Target, a transcriptional regulator protein from Hyphomicrobiales: MTSQTNMIPAPPISPGDVLRDKFLVNLTQDQLAQAMRVSRFSVNQIVNGRRSLTAEMALRLSKVTSTTCDYWLNLQRAVDVYEARLKLKDELSALEVLRPETPKAELLHDLPED

Starting design, an 87-residue minibinder: SIEEEIALTKKLIAFAEEVAARPGITPEDLETAEERKQAFEELLELLEAAASGNLAEVVEGWSEEMLEELLEIIEEEAEEFVEKYGQ

Predicted complex (target, then binder):
């Protein structure tokens, strides 16, 4: 099994990318902030990727855009994990494995071949 | 000057803290004061980085337009905040 930690993929699509590309072509940041009942500052920070999208903000955003909260949080989770992998690259390699992965041979032994 | 902007930003933070501490404050006004305090604290971080020669590191990856937009938003919201609560 090849680890993806040695081959860092391209940055994932962020909530800010989706907002700019899909929603802010027809709305302004000010209109979005007014609809969400949050500050213009908060919307600007999310759009420009300088603030992580919280559950509360994801709920407000999902409501005003007719999307789901999970849609936005999944985008943010991918960004958070990507950034954490960059920061922890060497540290992750040094961590001790306490629960090793089940080898494929054991999995095949337990599952009948059909 | 940048030192004058730092001093003003610290006063805005203190004002937001004073608003948040007002007896009988509504939950809506408390949320506003806390959110404005956060915005002013982020501005303070930028100003202090600029004063110490570390701004380029703090804003790495920002366009000039992103920084200008942020500063305009914070200024406008500070004026609105002081107008609404500054009596």
């Amino acid at each position: 099994m090849t680890s993806q930690t040695n081959m860092i993929p391209a940055p994932p699509i962020s909530p800010g990318d989706v907002l700019r590309d899909k929603f802010l072509v027809n709305l302004t940041q000010d209109q979005l902030a007014q609809a969400m009942r949050v500050s213009r500052f908060s919307v600007n920070q999310i759009v420009n990727g300088r603030r992580s999208l919280t559950a509360e903000m994801a709920l407000r955003l999902s409501k005003v855009t007719s999307t789901t909260c999970d849609y936005w949080l999944n985008l943010q989770r991918a960004v958070d994990v990507y950034e954490a992998r960059l920061k922890l690259k060497d540290e992750l390699s040094a961590l001790e494995v306490l629960r090793p992965e089940t080898p494929k041979a054991e999995l095949l032994h337990d599952l009948p071949e059909d | 000057s940048i030192e004058e902007e730092i001093a003003l930003t610290k006063k805005l933070i203190a004002f937001a803290e004073e608003v948040a501490a007002r007896p009988g404050i509504t939950p809506e006004d408390l949320e506003t004061a806390e959110e404005r305090k956060q915005a002013f604290e982020e501005l303070l971080e930028l100003l202090e980085a600029a004063a110490s020669g570390n701004l380029a590191e703090v804003v790495e990856g920002w366009s000039e337009e992103m920084l200008e937009e942020l500063l305009e938003i914070i200024e406008e919201e500070a004026e609105e905040f002081v107008e609404k609560y500054g009596q």

The site comprises target residues Q29, R40, F41, S42, N44, Q45, N48, E56, M57 and R60 in helices, and R37, V38, S39, R50 and R51 in loops. Binder helices 2 and 4 cover this arginine-rich surface, with A39, E42, L70, I73 and I74 gathered around the ring of target F41. All structures and effects on binding here are computational predictions, not measurements. Each mutant is built on and compared with the reference, the best design so far.

When E31F is introduced into the starting design, predicted binding improves. On helix 2, binder E31 forms a salt bridge with target R60 but also lies near the like charge of target E56. F31 instead packs against target V38 and R60, and binder E35 gains contact with target V38 and a hydrogen bond to the S39 backbone. Nonpolar packing and relief from repulsion probably outweigh the lost bridge. E31F is carried forward.

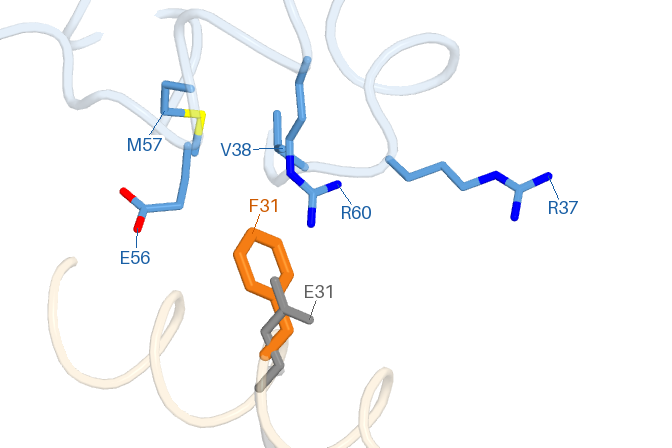
E31F beside target V38, E56 and R60, with the old side chain gray, the new one orange and target residues blue. In every panel, a dashed line is a polar contact in that particular model; the text follows the consensus of the predictions, so the two can differ.

In terms of modelled binding, I73Y is a large step backward from the reference. Binder I73, on helix 4, nestles against target R40, F41 and N44. With tyrosine there, the binder cannot be placed reliably, which suggests too little room for the ring.

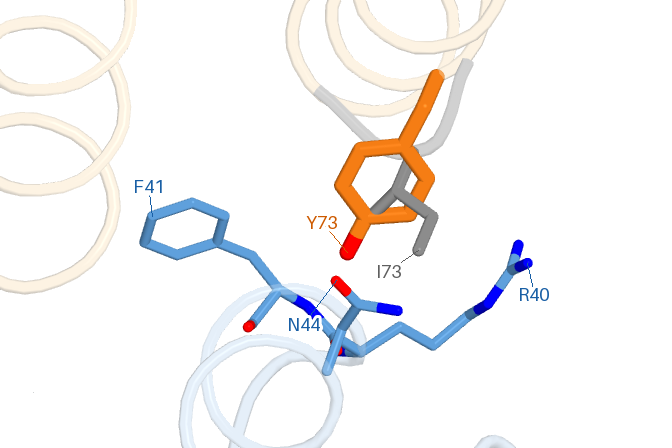
I73Y laid onto the reference pose, with target R40, F41 and N44.

The binder receives V58S/W62K, and the predicted outcome is essentially no change. Position 58, on helix 3, has no lasting target contact either way. Loop residue W62 rests against target R50, whereas K62 finds no steady partner. Binder M66 shifts from target N48 to R50 and binder E42 gains a salt bridge with target R51, which may compensate. Neither substitution is kept.

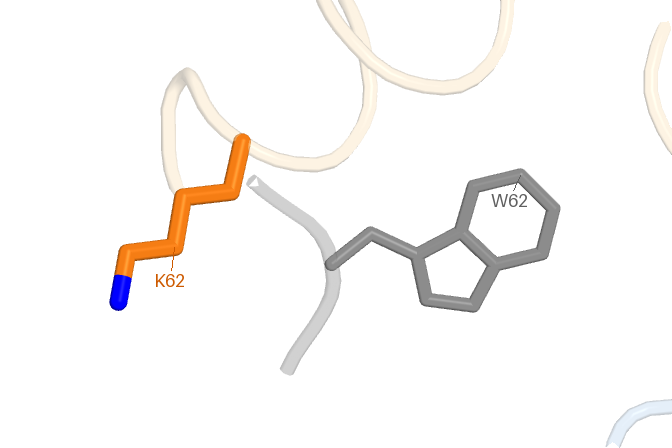
W62K, with the earlier binder laid onto the mutant's pose.

Modelled next is L70E, and it appears to impair binding severely. L70 on binder helix 4 lies against target F41, and the mutant has no dependable bound arrangement. Burying a carboxylate beside that ring is likely costly, however many arginines the site carries.

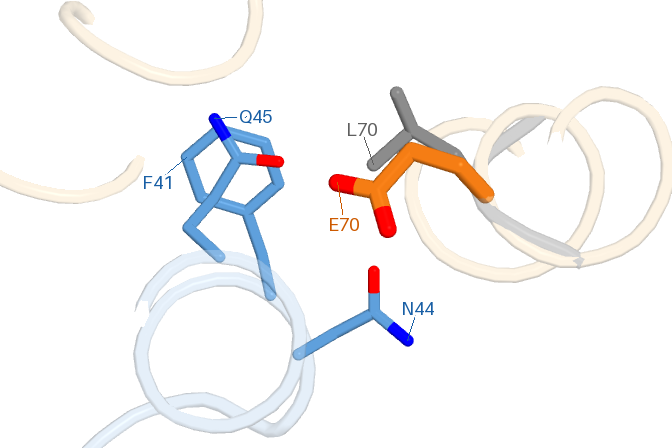
L70E superimposed on the reference pose, with target F41, N44 and Q45.

When R36M is introduced into the reference, computed binding improves. Both side chains at this helix 2 position only graze target S39, so the contacts do not explain the gain. Removing a positive charge near a basic surface is one possibility. The reference becomes E31F/R36M.

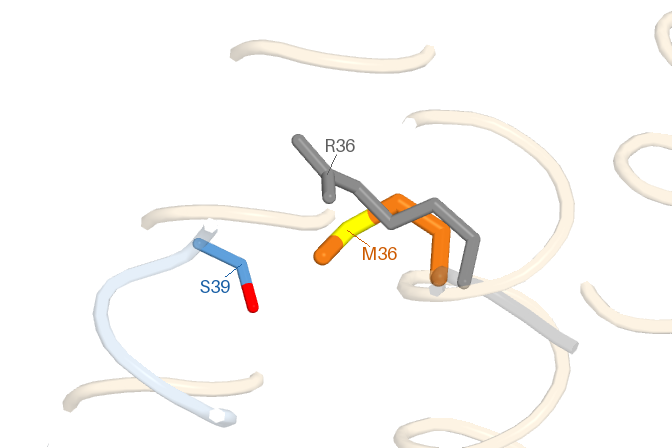
R36M beside target S39.

For predicted binding, E35D is a step backward. On helix 2, binder E35 packs against target V38 and S39 and hydrogen-bonds to S39, its backbone and S42. The shorter D35 keeps the hydrogen bonds but loses the packing. Binder D35 and E42 both gain salt bridges with target R51, while binder Q38 loses its hydrogen bond to it. Glutamate's extra reach seems to matter more than the new charge pairs.

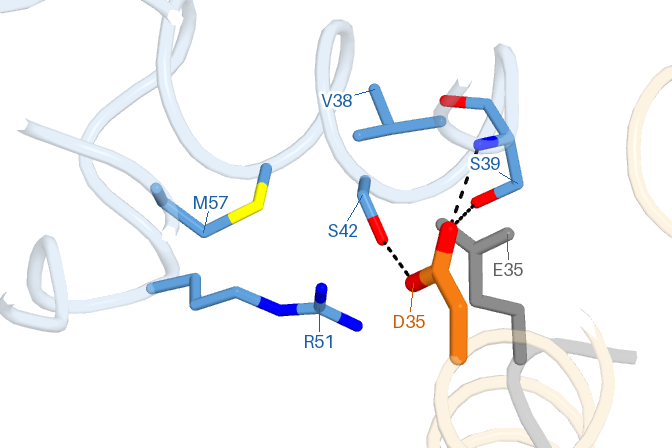
E35D with target V38, S39, S42 and R51.

The substitution E35M is made, and the expected result is a steep decline in binding. No reliable complex emerges. Methionine offers length and a packing surface but cannot reproduce the carboxylate's hydrogen bonds to target S39 and S42, a plausible cause of the loss.

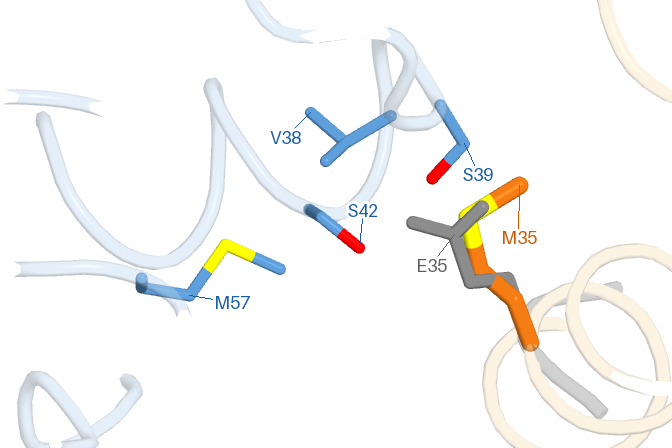
E35M laid onto the reference pose, with target V38, S39 and S42.

The pair modelled here is E35L/E76D, and it appears to weaken binding greatly. In the reference, binder E35 holds the two target serines and E76, on helix 4, forms a salt bridge with target R40. The mutant's placement is uncertain, and this pair alone cannot show which substitution is responsible.

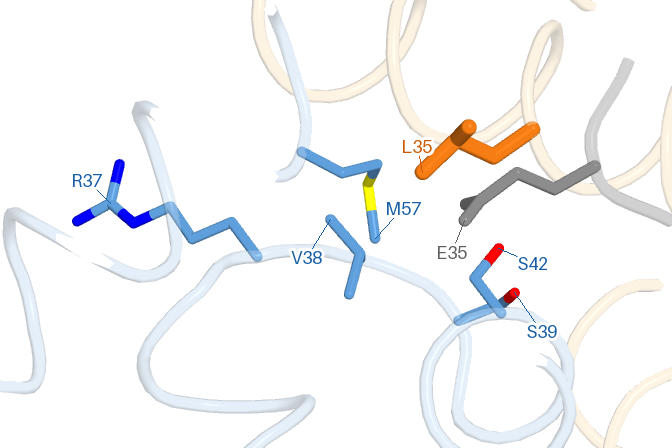
E35L in the double mutant, with target V38, S39 and S42.

When E35L is introduced alone, predicted binding also falls sharply, again without a trustworthy pose. This substitution is therefore sufficient for a large loss, while the effect of E76D remains unknown. Leucine has no side-chain acceptor for target S39 and S42, supporting the inference that their partner must be polar.

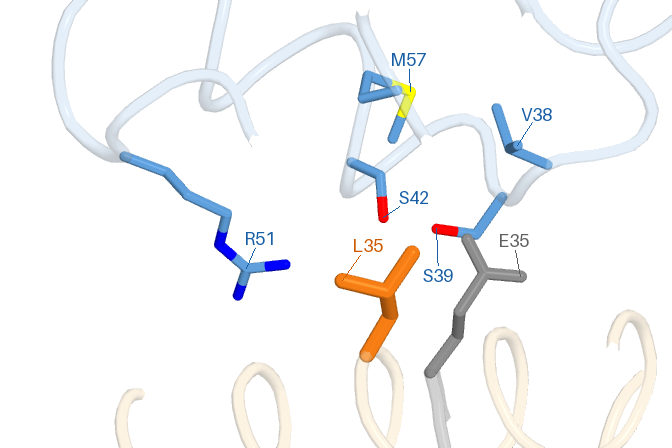
E35L with target V38, S39, S42 and R51.

In terms of computed binding, W62E is a setback. The binder loop loses its contact with target R50, and E62 makes no steady replacement. As with V58S/W62K, binder M66 picks up target R50 and binder E42 pairs with target R51, but here binder Q38 also loses its hydrogen bond to R51. That loss may contribute, though the contacts do not settle why the two mutants differ. W62 stays.

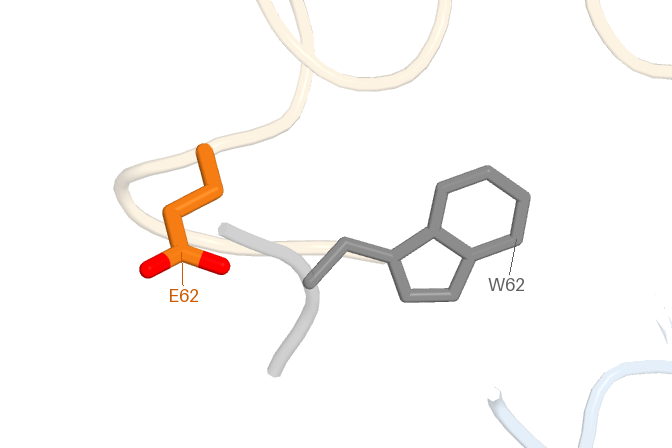
W62E, with the earlier binder laid onto the mutant's pose.

The binder receives F31I, and the predicted outcome is a large decline. Where F31 lies against target V38 and R60, I31 has no persistent contact, and binder E77 also loses its packing against target S39. The shorter, branched side chain probably cannot reach the patch, so hydrophobicity alone seems insufficient.

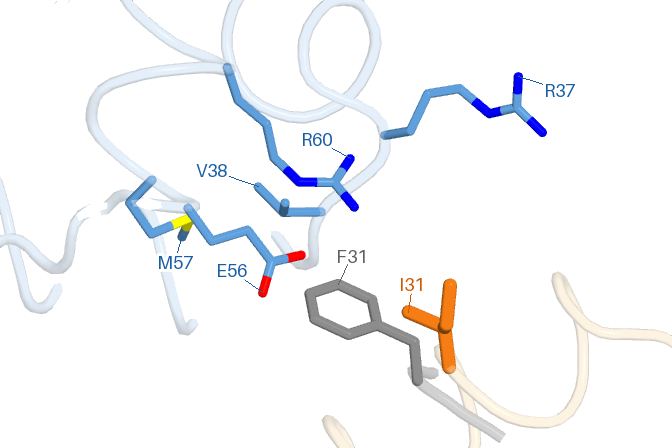
F31I with target V38, E56 and R60.

With F31W modelled, binding appears to weaken. Binder W31 retains target V38 but not R60. Binder E35 gains a salt bridge with target R51 while giving up its packing against V38 and its hydrogen bonds to S39. The larger ring may disturb this neighbouring network, and F31 stays.

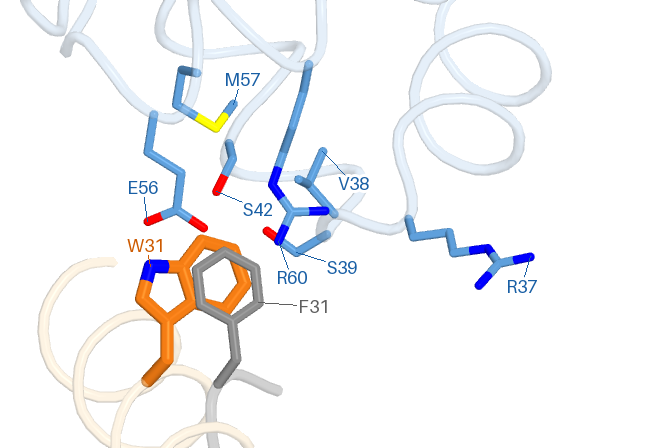
F31W with target V38, S39, E56 and R60.

When I73F enters the reference, expected binding drops steeply. The fit of binder I73 against target R40, F41 and N44 gives way to an uncertain pose. Phenylalanine lacks tyrosine's hydroxyl yet also fares poorly, pointing to ring size or shape as the likely problem in both.

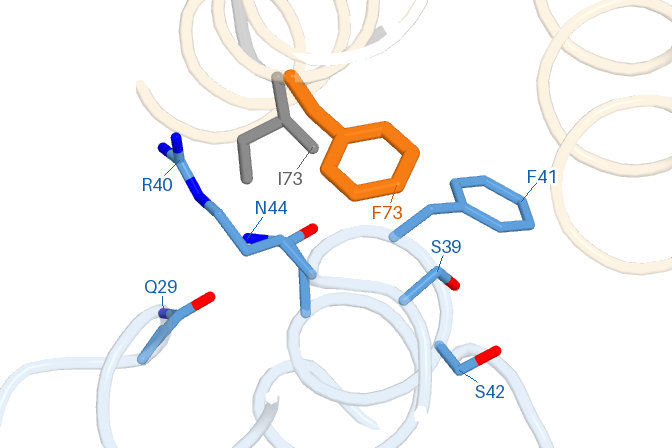
I73F superimposed on the reference pose, with target R40, F41 and N44.

For predicted binding, Q38E/E42Y is an improvement over the reference. On binder helix 2, position 38 exchanges a hydrogen bond with target R51 for a salt bridge. Position 42 gives up a hydrogen bond to target Q45 and a salt bridge with R50, and its new ring packs against both F41 and Q45. The charge pair, the broader packing or both may help, as neither substitution is tested alone. Both are carried forward.

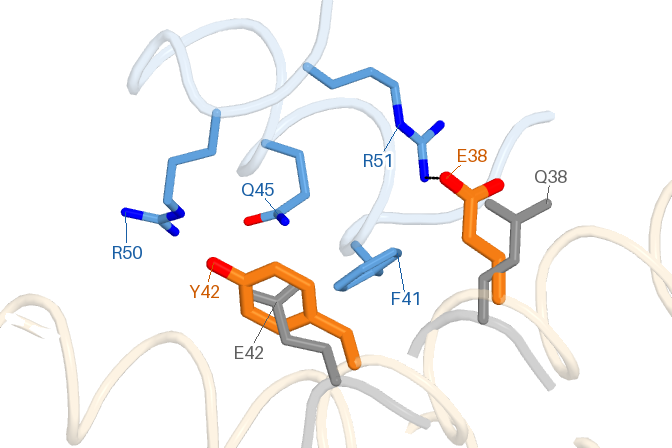
Q38E/E42Y with target F41, Q45, R50 and R51.

The substitutions Y42N/I73E are made together, and the computed outcome is far weaker binding, with no well-defined complex. N42 removes the binder ring that covers target F41 and Q45, while E73 puts a charge where isoleucine meets target R40, F41 and N44. Either could undermine the packing around F41, and their effects cannot be separated.

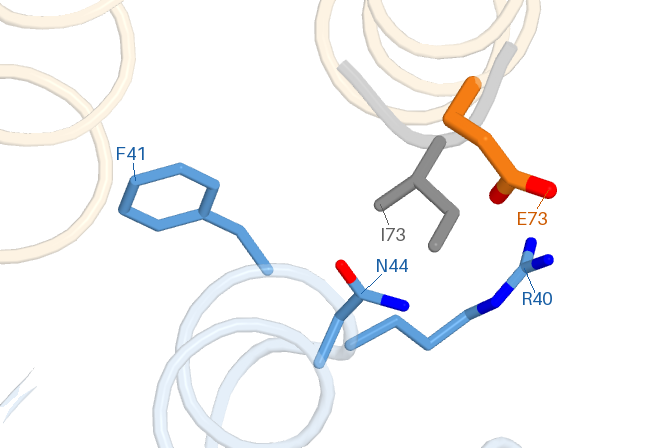
I73E from the double mutant laid onto the reference pose, with target R40, F41 and N44.

Modelled in this case is E76L, which appears to leave binding about the same. Binder E76 forms a salt bridge with target R40, and L76 packs against that residue instead. Arginine has a hydrocarbon stem as well as a charged tip, so one interaction may stand in for the other. The reference keeps E76.

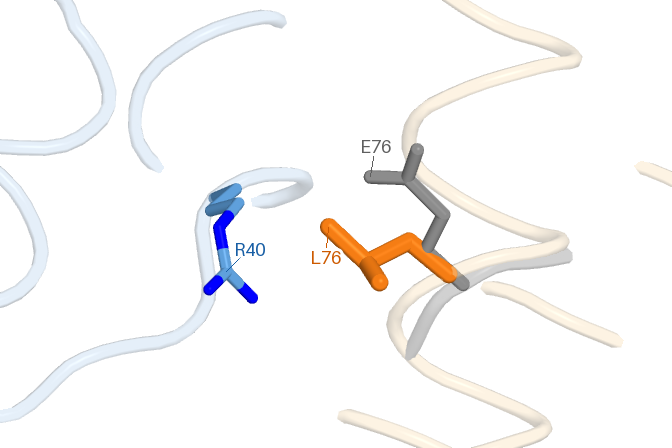
E76L beside target R40.

When F31E/I74F is introduced, predicted binding declines greatly, and the binder has no reliable placement. The first substitution removes a ring that now lies against target V38, E56 and R60. The second enlarges a helix 4 side chain that meets target F41. E31 is already known to be less favored than F31 in the starting background, and crowding by F74 may add to that, but their shares are unresolved.

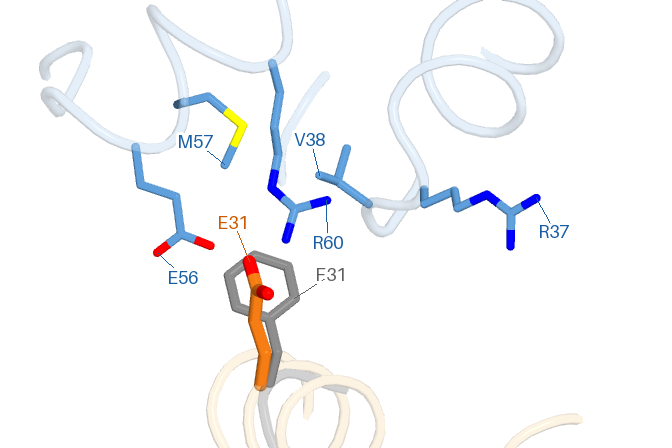
F31E from the double mutant laid onto the reference pose, with target V38, E56 and R60.

In terms of modelled binding, E35T is a step backward. T35 only brushes target S39 and S42, without the hydrogen bonds or packing of E35, and binder F31 loses contact with target E56 and R60. Threonine is polar but probably too short to span the gap.

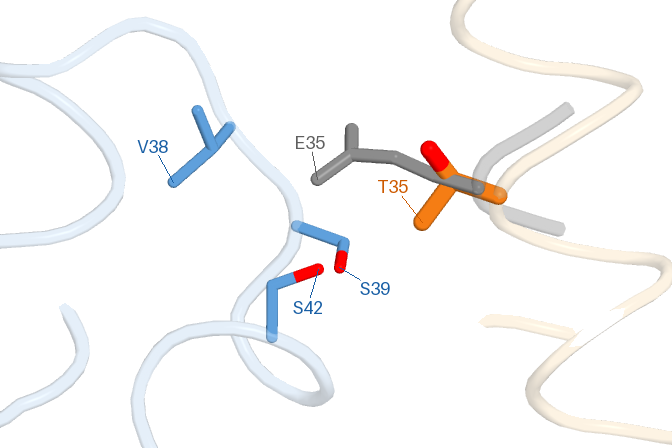
E35T with target V38, S39 and S42.

The binder receives L70F, and the predicted result is a large loss of binding. F70 still lies against target F41, as L70 does, while binder E35 loses its packing against target S39. The bulkier ring may shift how the helices sit, but so small a change in contacts does not explain the size of the decline. L70 stays.

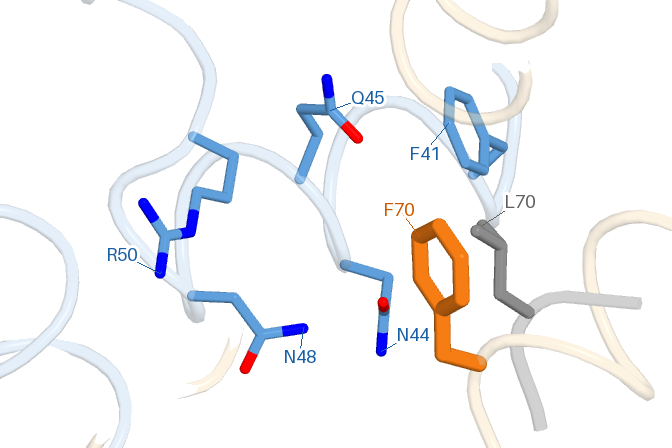
L70F with target F41, N44, Q45 and N48.

The best design overall is E31F/R36M/Q38E/E42Y. It is predicted to bind far better than the start, and its interface is modelled with confidence.

Final sequence: SIEEEIALTKKLIAFAEEVAARPGITPEDLFTAEEMKEAFEYLLELLEAAASGNLAEVVEGWSEEMLEELLEIIEEEAEEFVEKYGQ

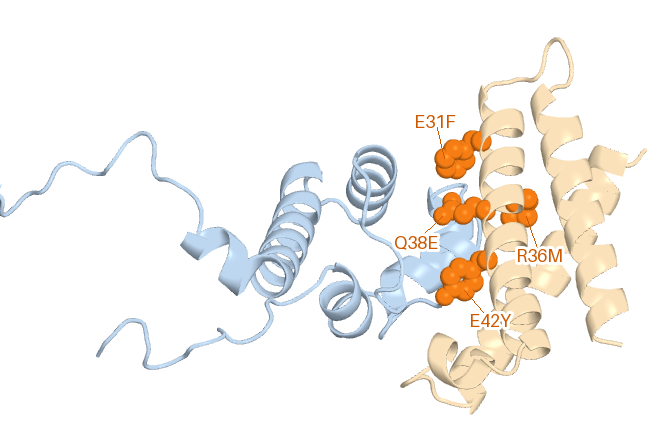
The final complex, with the target pale blue, the binder pale orange and side chains that differ from the start as orange spheres.

For this target, the predictions favor a closely fitted, largely nonpolar enclosure around F41, formed by binder A39, Y42, L70, I73 and I74. Aliphatic side chains suit positions 70 and 73. Glutamate or phenylalanine at 70, and phenylalanine or tyrosine at 73, are best avoided. Position 35 favors glutamate, which can both pack against target V38 and hydrogen-bond to S39 and S42; the shorter and nonpolar replacements tried all fare worse. Position 31 favors phenylalanine against target V38, E56 and R60, ahead of glutamate, isoleucine or tryptophan.

Around this core, the favored design pairs binder E38 with target R51, a choice supported only together with Y42. It also sets binder M66 against target N48, binder E69 against target N44, and binder E77 against the backbone of target R40 and F41, though none of these positions is varied. At the edges, the predictions prefer methionine to arginine at binder position 36, disfavor glutamate at 62, and accept either glutamate or leucine at 76.